Client: The binder covers a surface of a bacterial SnoaL-like domain-containing protein where strands run alongside loops and short stretches of helix.

The target sequence is: MTLHLPEPVTAYFQADKADSETVARCFTDDAVVKDEGHAYHGRVAIKKWKEETSAKYVYTCEPLKCESQDGKVVVTCRLDGNFPGSPADLRFFFELTGEQIASLEIIP

The starting design, a 77-residue minibinder, is: SPEIERIAKVYFNYYKAVKDDPKLREEFKKEFEKMIERQKKKSKEFAERLEKAAKKIVKLVDSGGSSREDLEKLLNQ

Backbone model:
Amino acid sequence: MTLHLPEPVTAYFQADKADSETVARCFTDDAVVKDEGHAYHGRVAIKKWKEETSAKYVYTCEPLKCESQDGKVVVTCRLDGNFPGSPADLRFFFELTGEQIASLEIIP
Amino acid sequence: SPEIERIAKVYFNYYKAVKDDPKLREEFKKEFEKMIERQKKKSKEFAERLEKAAKKIVKLVDSGGSSREDLEKLLNQ
């Protein structure tokens, strides 16, 4: 079975392998990311969010499953790294606008 | 590989932060080794490249290397 991801979602996971600037460009100017109970509004904050979280842990991120739920694209990802509780499966809830991401929420 | 480079940068900074605390240093190395073993199941080549990068980084830091320029030089070998 082949995992099918919308292009903006594929771009996000490719950018995540590279750097925080490329990740931030995947989002709309006024996008929001919610992670670990915090919200990051706009590309400047989203770039900082990615800089901080990617510097915190050694990790890889593997999409395992993609679903549609209430107009969102929900990707279950396995994060494997040196953090407590690794490996862990997290759900990424993407709201898409055209070829960009309008919002992302990451929860267990 | 951009992913190897990203991970290597994090490994470098973390190891520098913990190298002088034997408990944290060994915990960091042990957890990384566990991660490597899991990654071998998915891609032996990726895991070996990552492990080689980590070993080079340990040698660099243990010999006094601390700059981003030292890391970049090592990763371009």

How do they meet?

Consultant: Binder helix 1 lies against target residues 16 to 18 and 55 to 59. Helix 2 crosses the strands and loops around target Val58 and Asp80, and helix 3 touches target Thr60. All structures and binding effects here are predicted from modelled interfaces, not measured.

Client: Binder Arg6, in helix 1, hydrogen-bonds to the backbones of target Asp16 and Tyr59 and rests against that tyrosine. Does R6M improve affinity?

Consultant: No, predicted affinity drops, so the start remains the running best. The mutant has no reliable modelled placement, but methionine cannot donate those hydrogen bonds, which may explain the loss.

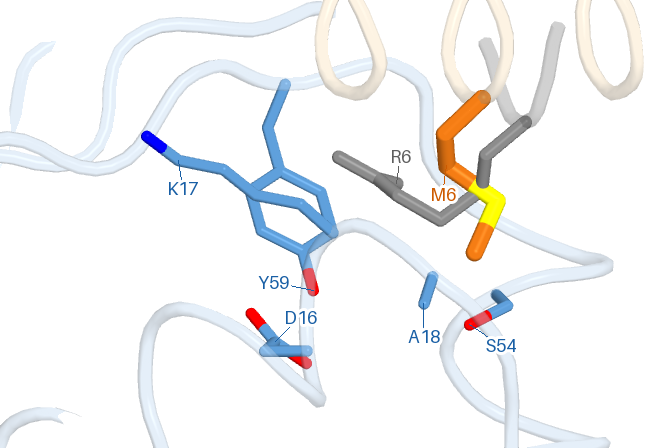
R6M near target Asp16, Lys17 and Tyr59, with the old side chain gray, the new one orange and target residues blue. These views use one predicted model apiece and draw its polar contacts as dashes; the text counts only contacts that most of the models share.

Client: Binder Glu31, in helix 2, lies against target Asn82. Could E31N weaken the interaction?

Consultant: Unlikely; it is predicted to strengthen it, and this mutant becomes the running best. Asn31 touches the same residue, so the contacts don't explain the gain. Perhaps a shorter, neutral side chain suits that loop.

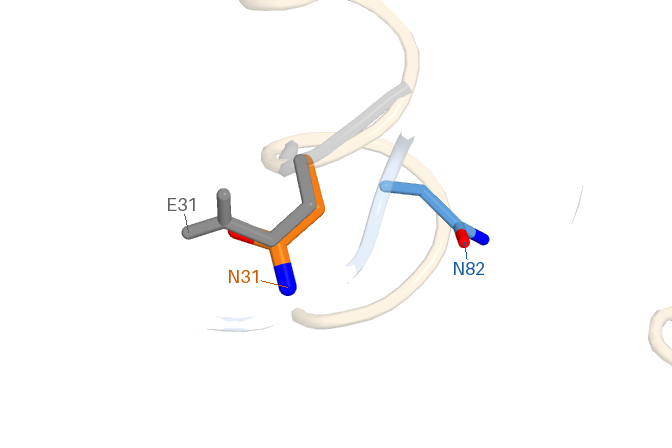
E31N beside target Asn82.

Client: Binder Arg6 holds the backbone at target Asp16 and Tyr59, and binder Asn31 meets target Asn82. Is R6N/N31D expected to increase affinity?

Consultant: No; a large decrease is expected, with the binding geometry uncertain. Asparagine probably lacks arginine's reach, and aspartate returns a negative charge to position 31, but their shares of the loss can't be separated.

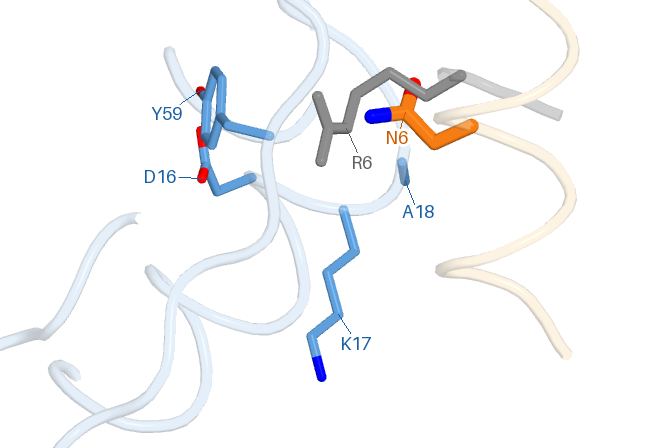
R6N near target Asp16, Lys17 and Tyr59.

Client: Binder Pro2, at the start of helix 1, touches target Ala18. Binder Arg38, in helix 2, forms a salt bridge with target Asp80, hydrogen-bonds to Ser86 and the Gly81 backbone, and leans on Pro87. With P2Y/R38M, would binding get stronger?

Consultant: No, it is predicted to weaken sharply instead. No dependable arrangement emerges. Losing arginine's polar network is a plausible cause, though the tyrosine may contribute.

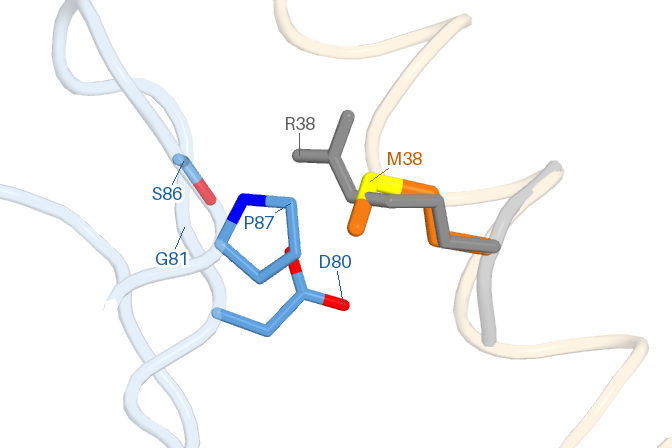
R38M overlaid on the earlier design's pose, with target Asp80, Gly81, Ser86 and Pro87.

Client: In binder helix 1, Pro2 contacts target Ala18, while Tyr11 only grazes target Val58. What happens with P2L/Y11F?

Consultant: Predicted binding improves, and both swaps join E31N in the running best. Leu2 just brushes target Lys17 and Ala18, while Phe11 settles against Val58. Better nonpolar contact with the valine may help, but neither swap is tested alone.

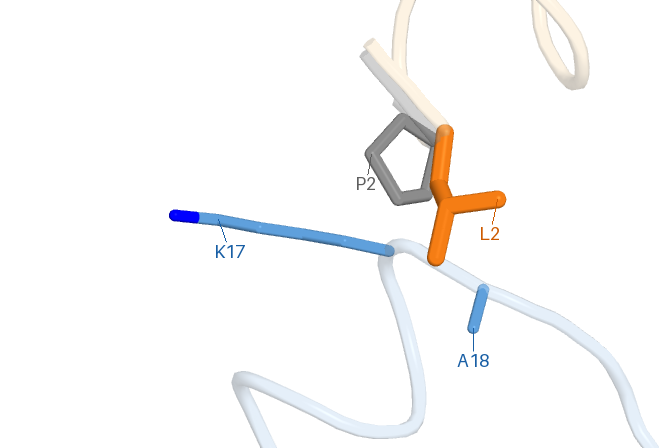
P2L beside target Lys17 and Ala18.

Client: Binder Arg38 still engages target Asp80, Ser86 and Pro87. In what direction, if any, would R38A move binding?

Consultant: Steeply downward, by prediction. The new contacts are uncertain, but alanine's methyl group can supply neither the salt bridge nor the hydrogen bond, and probably leaves a gap.

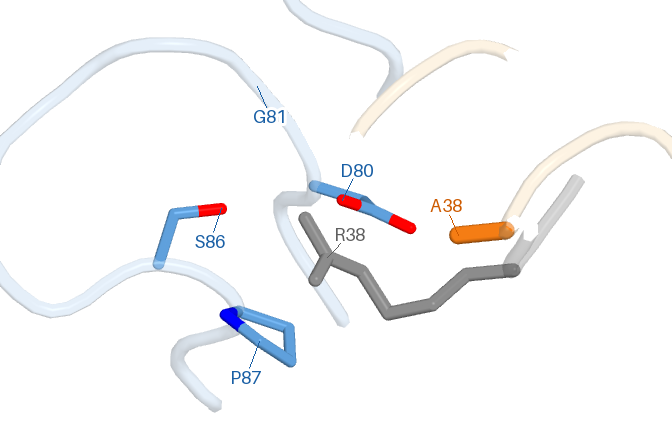
R38A with target Asp80, Gly81, Ser86 and Pro87.

Client: Binder Met35, in helix 2, nestles against target Val58, Tyr59, Asp80 and Gly81. Does M35R improve affinity?

Consultant: No, computed affinity drops greatly, and the binder can't be placed with confidence. Despite the nearby aspartate, this spot probably needs a flexible nonpolar side chain, since partly burying a charge is costly.

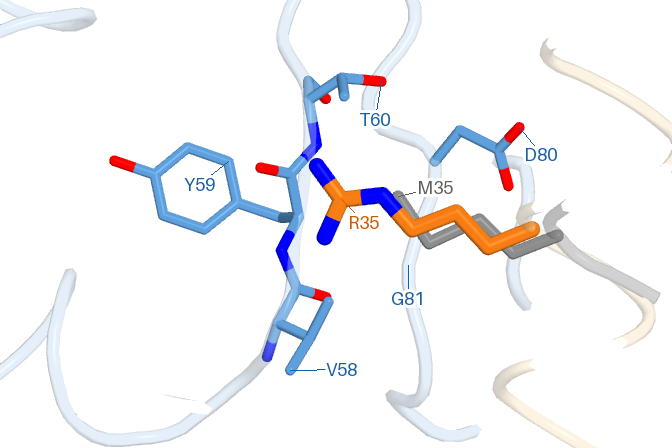
M35R overlaid on the earlier design's pose, with target Val58, Tyr59, Asp80 and Gly81.

Client: Binder Phe28, also in helix 2, rests on target Asn82. Could F28R weaken the interaction?

Consultant: Yes, it is predicted to weaken it severely. There is no trustworthy structure to inspect. The ring may both cover the target loop and support the binder's own helices, jobs a charged chain would do poorly.

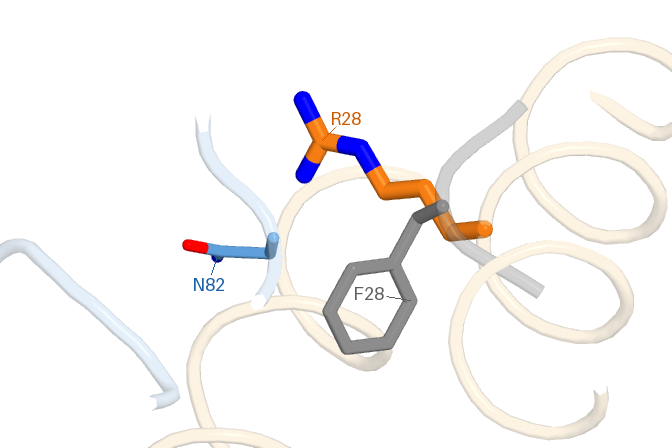
F28R beside target Asn82.

Client: In binder helix 1, Arg6 bonds to target Asp16 and Tyr59, while Tyr14 scarcely reaches target Lys56 and Asn82. Is R6M/Y14Q expected to increase affinity?

Consultant: No; a decrease is expected. Met6 lies against target Lys17, without the arginine's hydrogen bonds. Gln14 gains bonds to target Asn82 and the Lys56 backbone. Since R6M also loses ground alone, the likely reading is that these new bonds don't make up for the old ones.

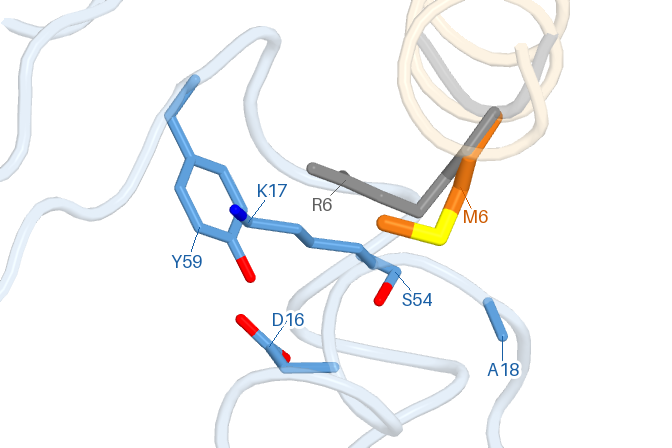
R6M near target Asp16, Lys17 and Tyr59.

Client: Binder Arg38 pairs with target Asp80 and contacts Ser86 and Pro87. If the binder carried R38W, would binding get stronger?

Consultant: No, modelled binding would weaken greatly instead, leaving the placement unresolved. Bulk apparently can't replace arginine: tryptophan is rigid and has no positive charge for the aspartate.

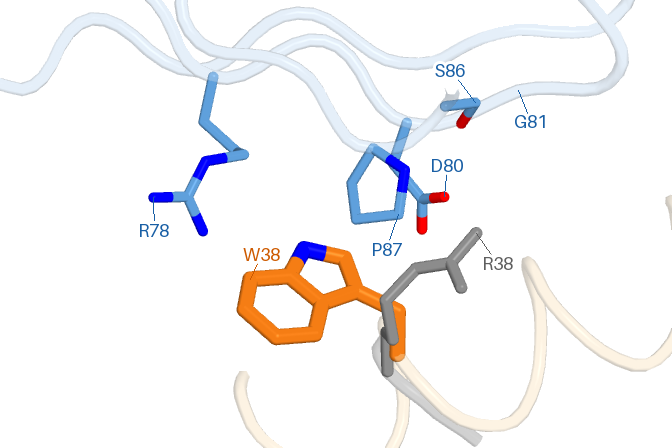
R38W with target Arg78, Asp80, Ser86 and Pro87.

Client: In binder helix 1, Glu3 touches target Lys17, and Val10 fits against target Ala55, Tyr57 and Val58. What happens if we go with E3W/V10Y?

Consultant: Predicted binding gets much weaker, with no reliable contacts to read. Tyrosine may crowd the valine's niche, and tryptophan removes a negative charge near the lysine. Either or both could be responsible.

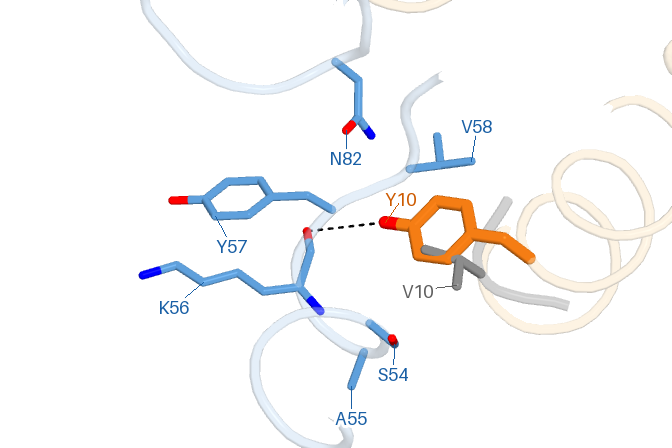
V10Y among target Ala55, Lys56, Tyr57 and Val58.

Client: Taking binder Glu3 alone, next to target Lys17, which way would E3F move binding, if at all?

Consultant: Far downward in the predictions, and the bound geometry is unclear. No salt bridge is modelled for Glu3, but an acidic, water-friendly side chain may still suit the lysine's surroundings better than a hydrophobic ring.

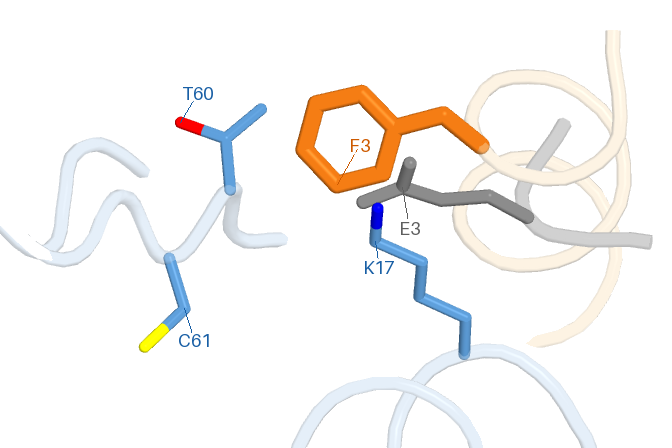
E3F with target Lys17, Thr60 and Cys61.

Client: Binder Phe32, in helix 2, presses on target Val58. Does F32R improve affinity?

Consultant: No, predicted affinity drops heavily. No convincing complex results. Arginine probably disrupts the nonpolar cluster around the valine, whose side chain offers nothing to a charge.

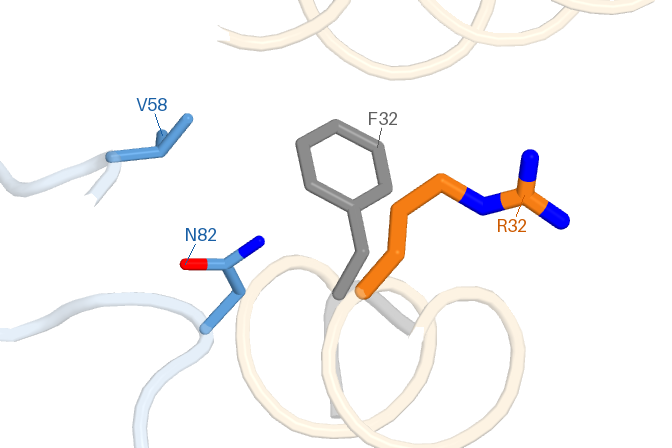
F32R near target Val58 and Asn82.

Client: Could R38D, replacing the binder arginine that meets target Asp80, Ser86 and Pro87, weaken the interaction?

Consultant: Yes, a major weakening is predicted. The mutant's position is uncertain, but it would trade a salt bridge for likely repulsion between aspartates, and shorten the side chain too.

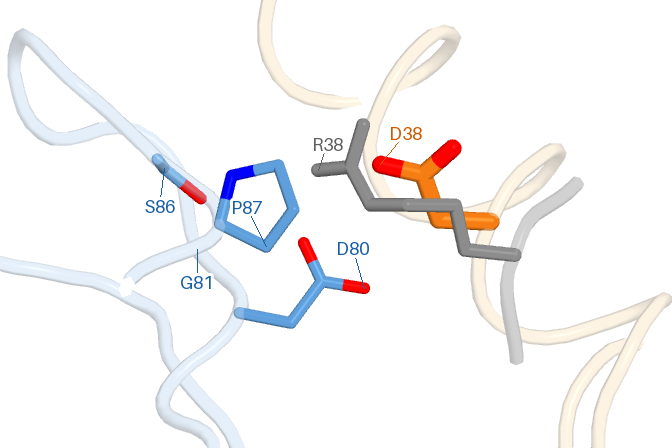
R38D with target Asp80, Gly81, Ser86 and Pro87.

Client: Binder Tyr14 makes only glancing contact with target Lys56 and Asn82. Is Y14L expected to increase affinity?

Consultant: Yes, a large increase is expected, and Y14L enters the running best. Leu14 sits against target Lys56 and Tyr57, although binder Met35 loses contact with target Val58. The more compact leucine probably fits this edge of the site better than the long aromatic side chain.

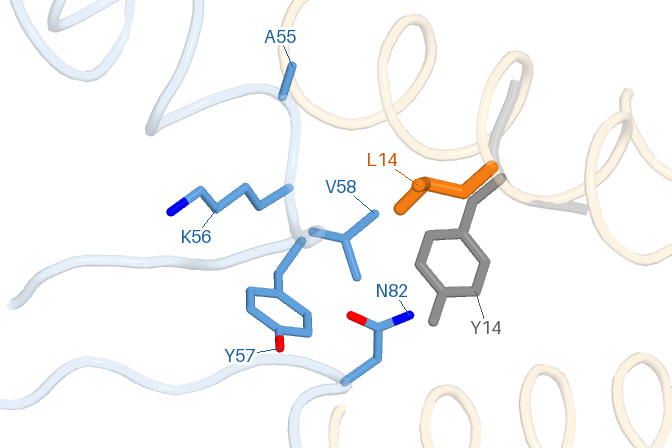
Y14L near target Lys56, Tyr57 and Asn82.

Client: Binder Leu2 now rests on target Ala18. With L2K, would binding get stronger?

Consultant: No, predicted binding would stay about the same, so leucine stays. Lys2 also contacts Ala18, suggesting that its hydrocarbon stem serves equally well at this end of the helix.

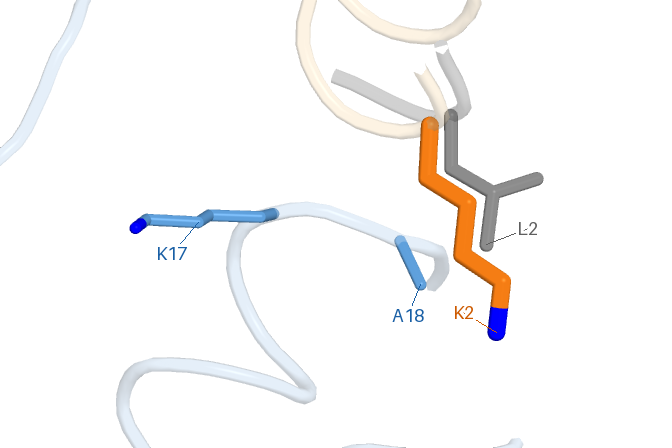
L2K beside target Lys17 and Ala18.

Client: Binder Glu3 touches target Lys17, and their backbones share a hydrogen bond. Binder Arg38 engages target Asp80, Gly81, Ser86 and Pro87. What happens with E3K/R38L?

Consultant: Computed binding gets far weaker, with no settled placement. Leucine can't maintain the polar network, in line with the other losses at position 38. Lys3 might also repel target Lys17, but its effect isn't isolated.

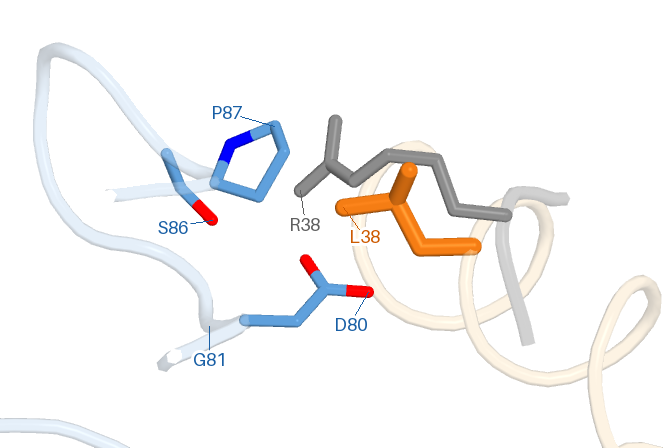
R38L overlaid on the earlier design's pose, with target Asp80, Gly81, Ser86 and Pro87.

Client: Binder Asn31 lies against target Asn82. In what direction, if any, would N31T move binding?

Consultant: Neither; predicted binding roughly stays put, and asparagine is retained. Thr31 keeps the Asn82 contact, while binder Arg38 loses its packing against target Ser86. Either small, neutral polar residue seems acceptable.

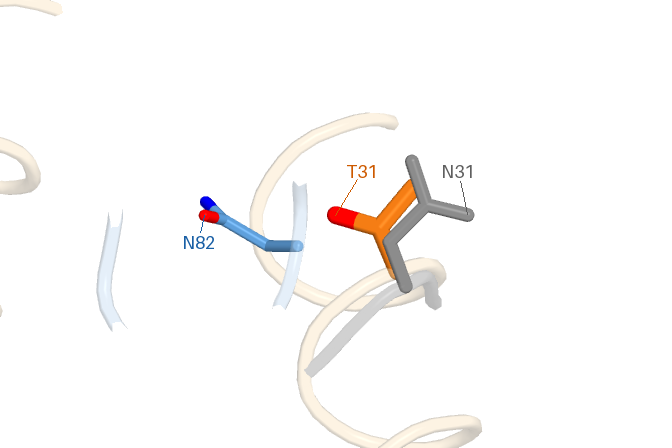
N31T beside target Asn82.

Client: Which design comes out best overall?

Consultant: The one carrying P2L/Y11F/Y14L/E31N. It is predicted to bind far better than the start, and its interface is modelled with confidence.

Its sequence is: SLEIERIAKVFFNLYKAVKDDPKLREEFKKNFEKMIERQKKKSKEFAERLEKAAKKIVKLVDSGGSSREDLEKLLNQ

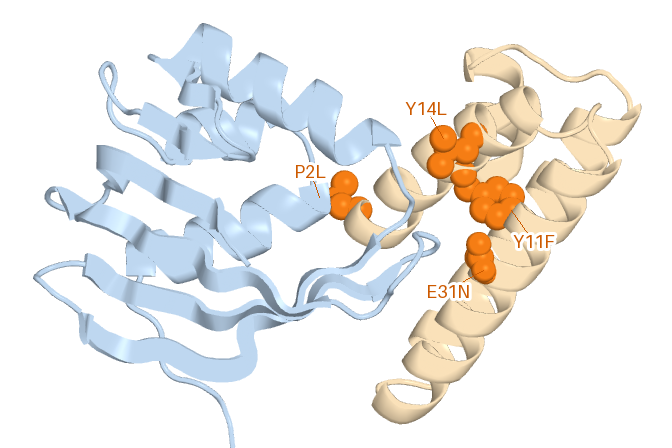
The whole final complex, with the target pale blue, the binder pale orange and side chains that differ from the start as orange spheres.

Client: What does this target want from a binder?

Consultant: The predictions favor a nonpolar center flanked by arginines. Binder Arg6 donates hydrogen bonds to the target backbone at Asp16 and Tyr59, and binder Arg38 ties target Asp80 to the neighboring loop. Every mutant replacing either fares worse.

Between them, binder Ile7, Val10, Phe11 and Phe32 surround target Val58, while binder Met35 covers target Tyr59, Asp80 and Gly81. Leucine is favored at binder position 14, phenylalanine over arginine at 28, glutamate at 3, and a small neutral polar residue at 31. Position 2 accepts leucine or lysine. Binder Gln39 bonds to target Thr60 and Asp80, binder Lys42 pairs with target Glu62, and binder Phe46 rests on target Thr60, though no swap tests these.

The predictions argue against putting arginine at binder positions 28, 32 or 35, against an aromatic ring at 3 and, less certainly, at 10, and against giving up the long, positively charged side chains at 6 and 38.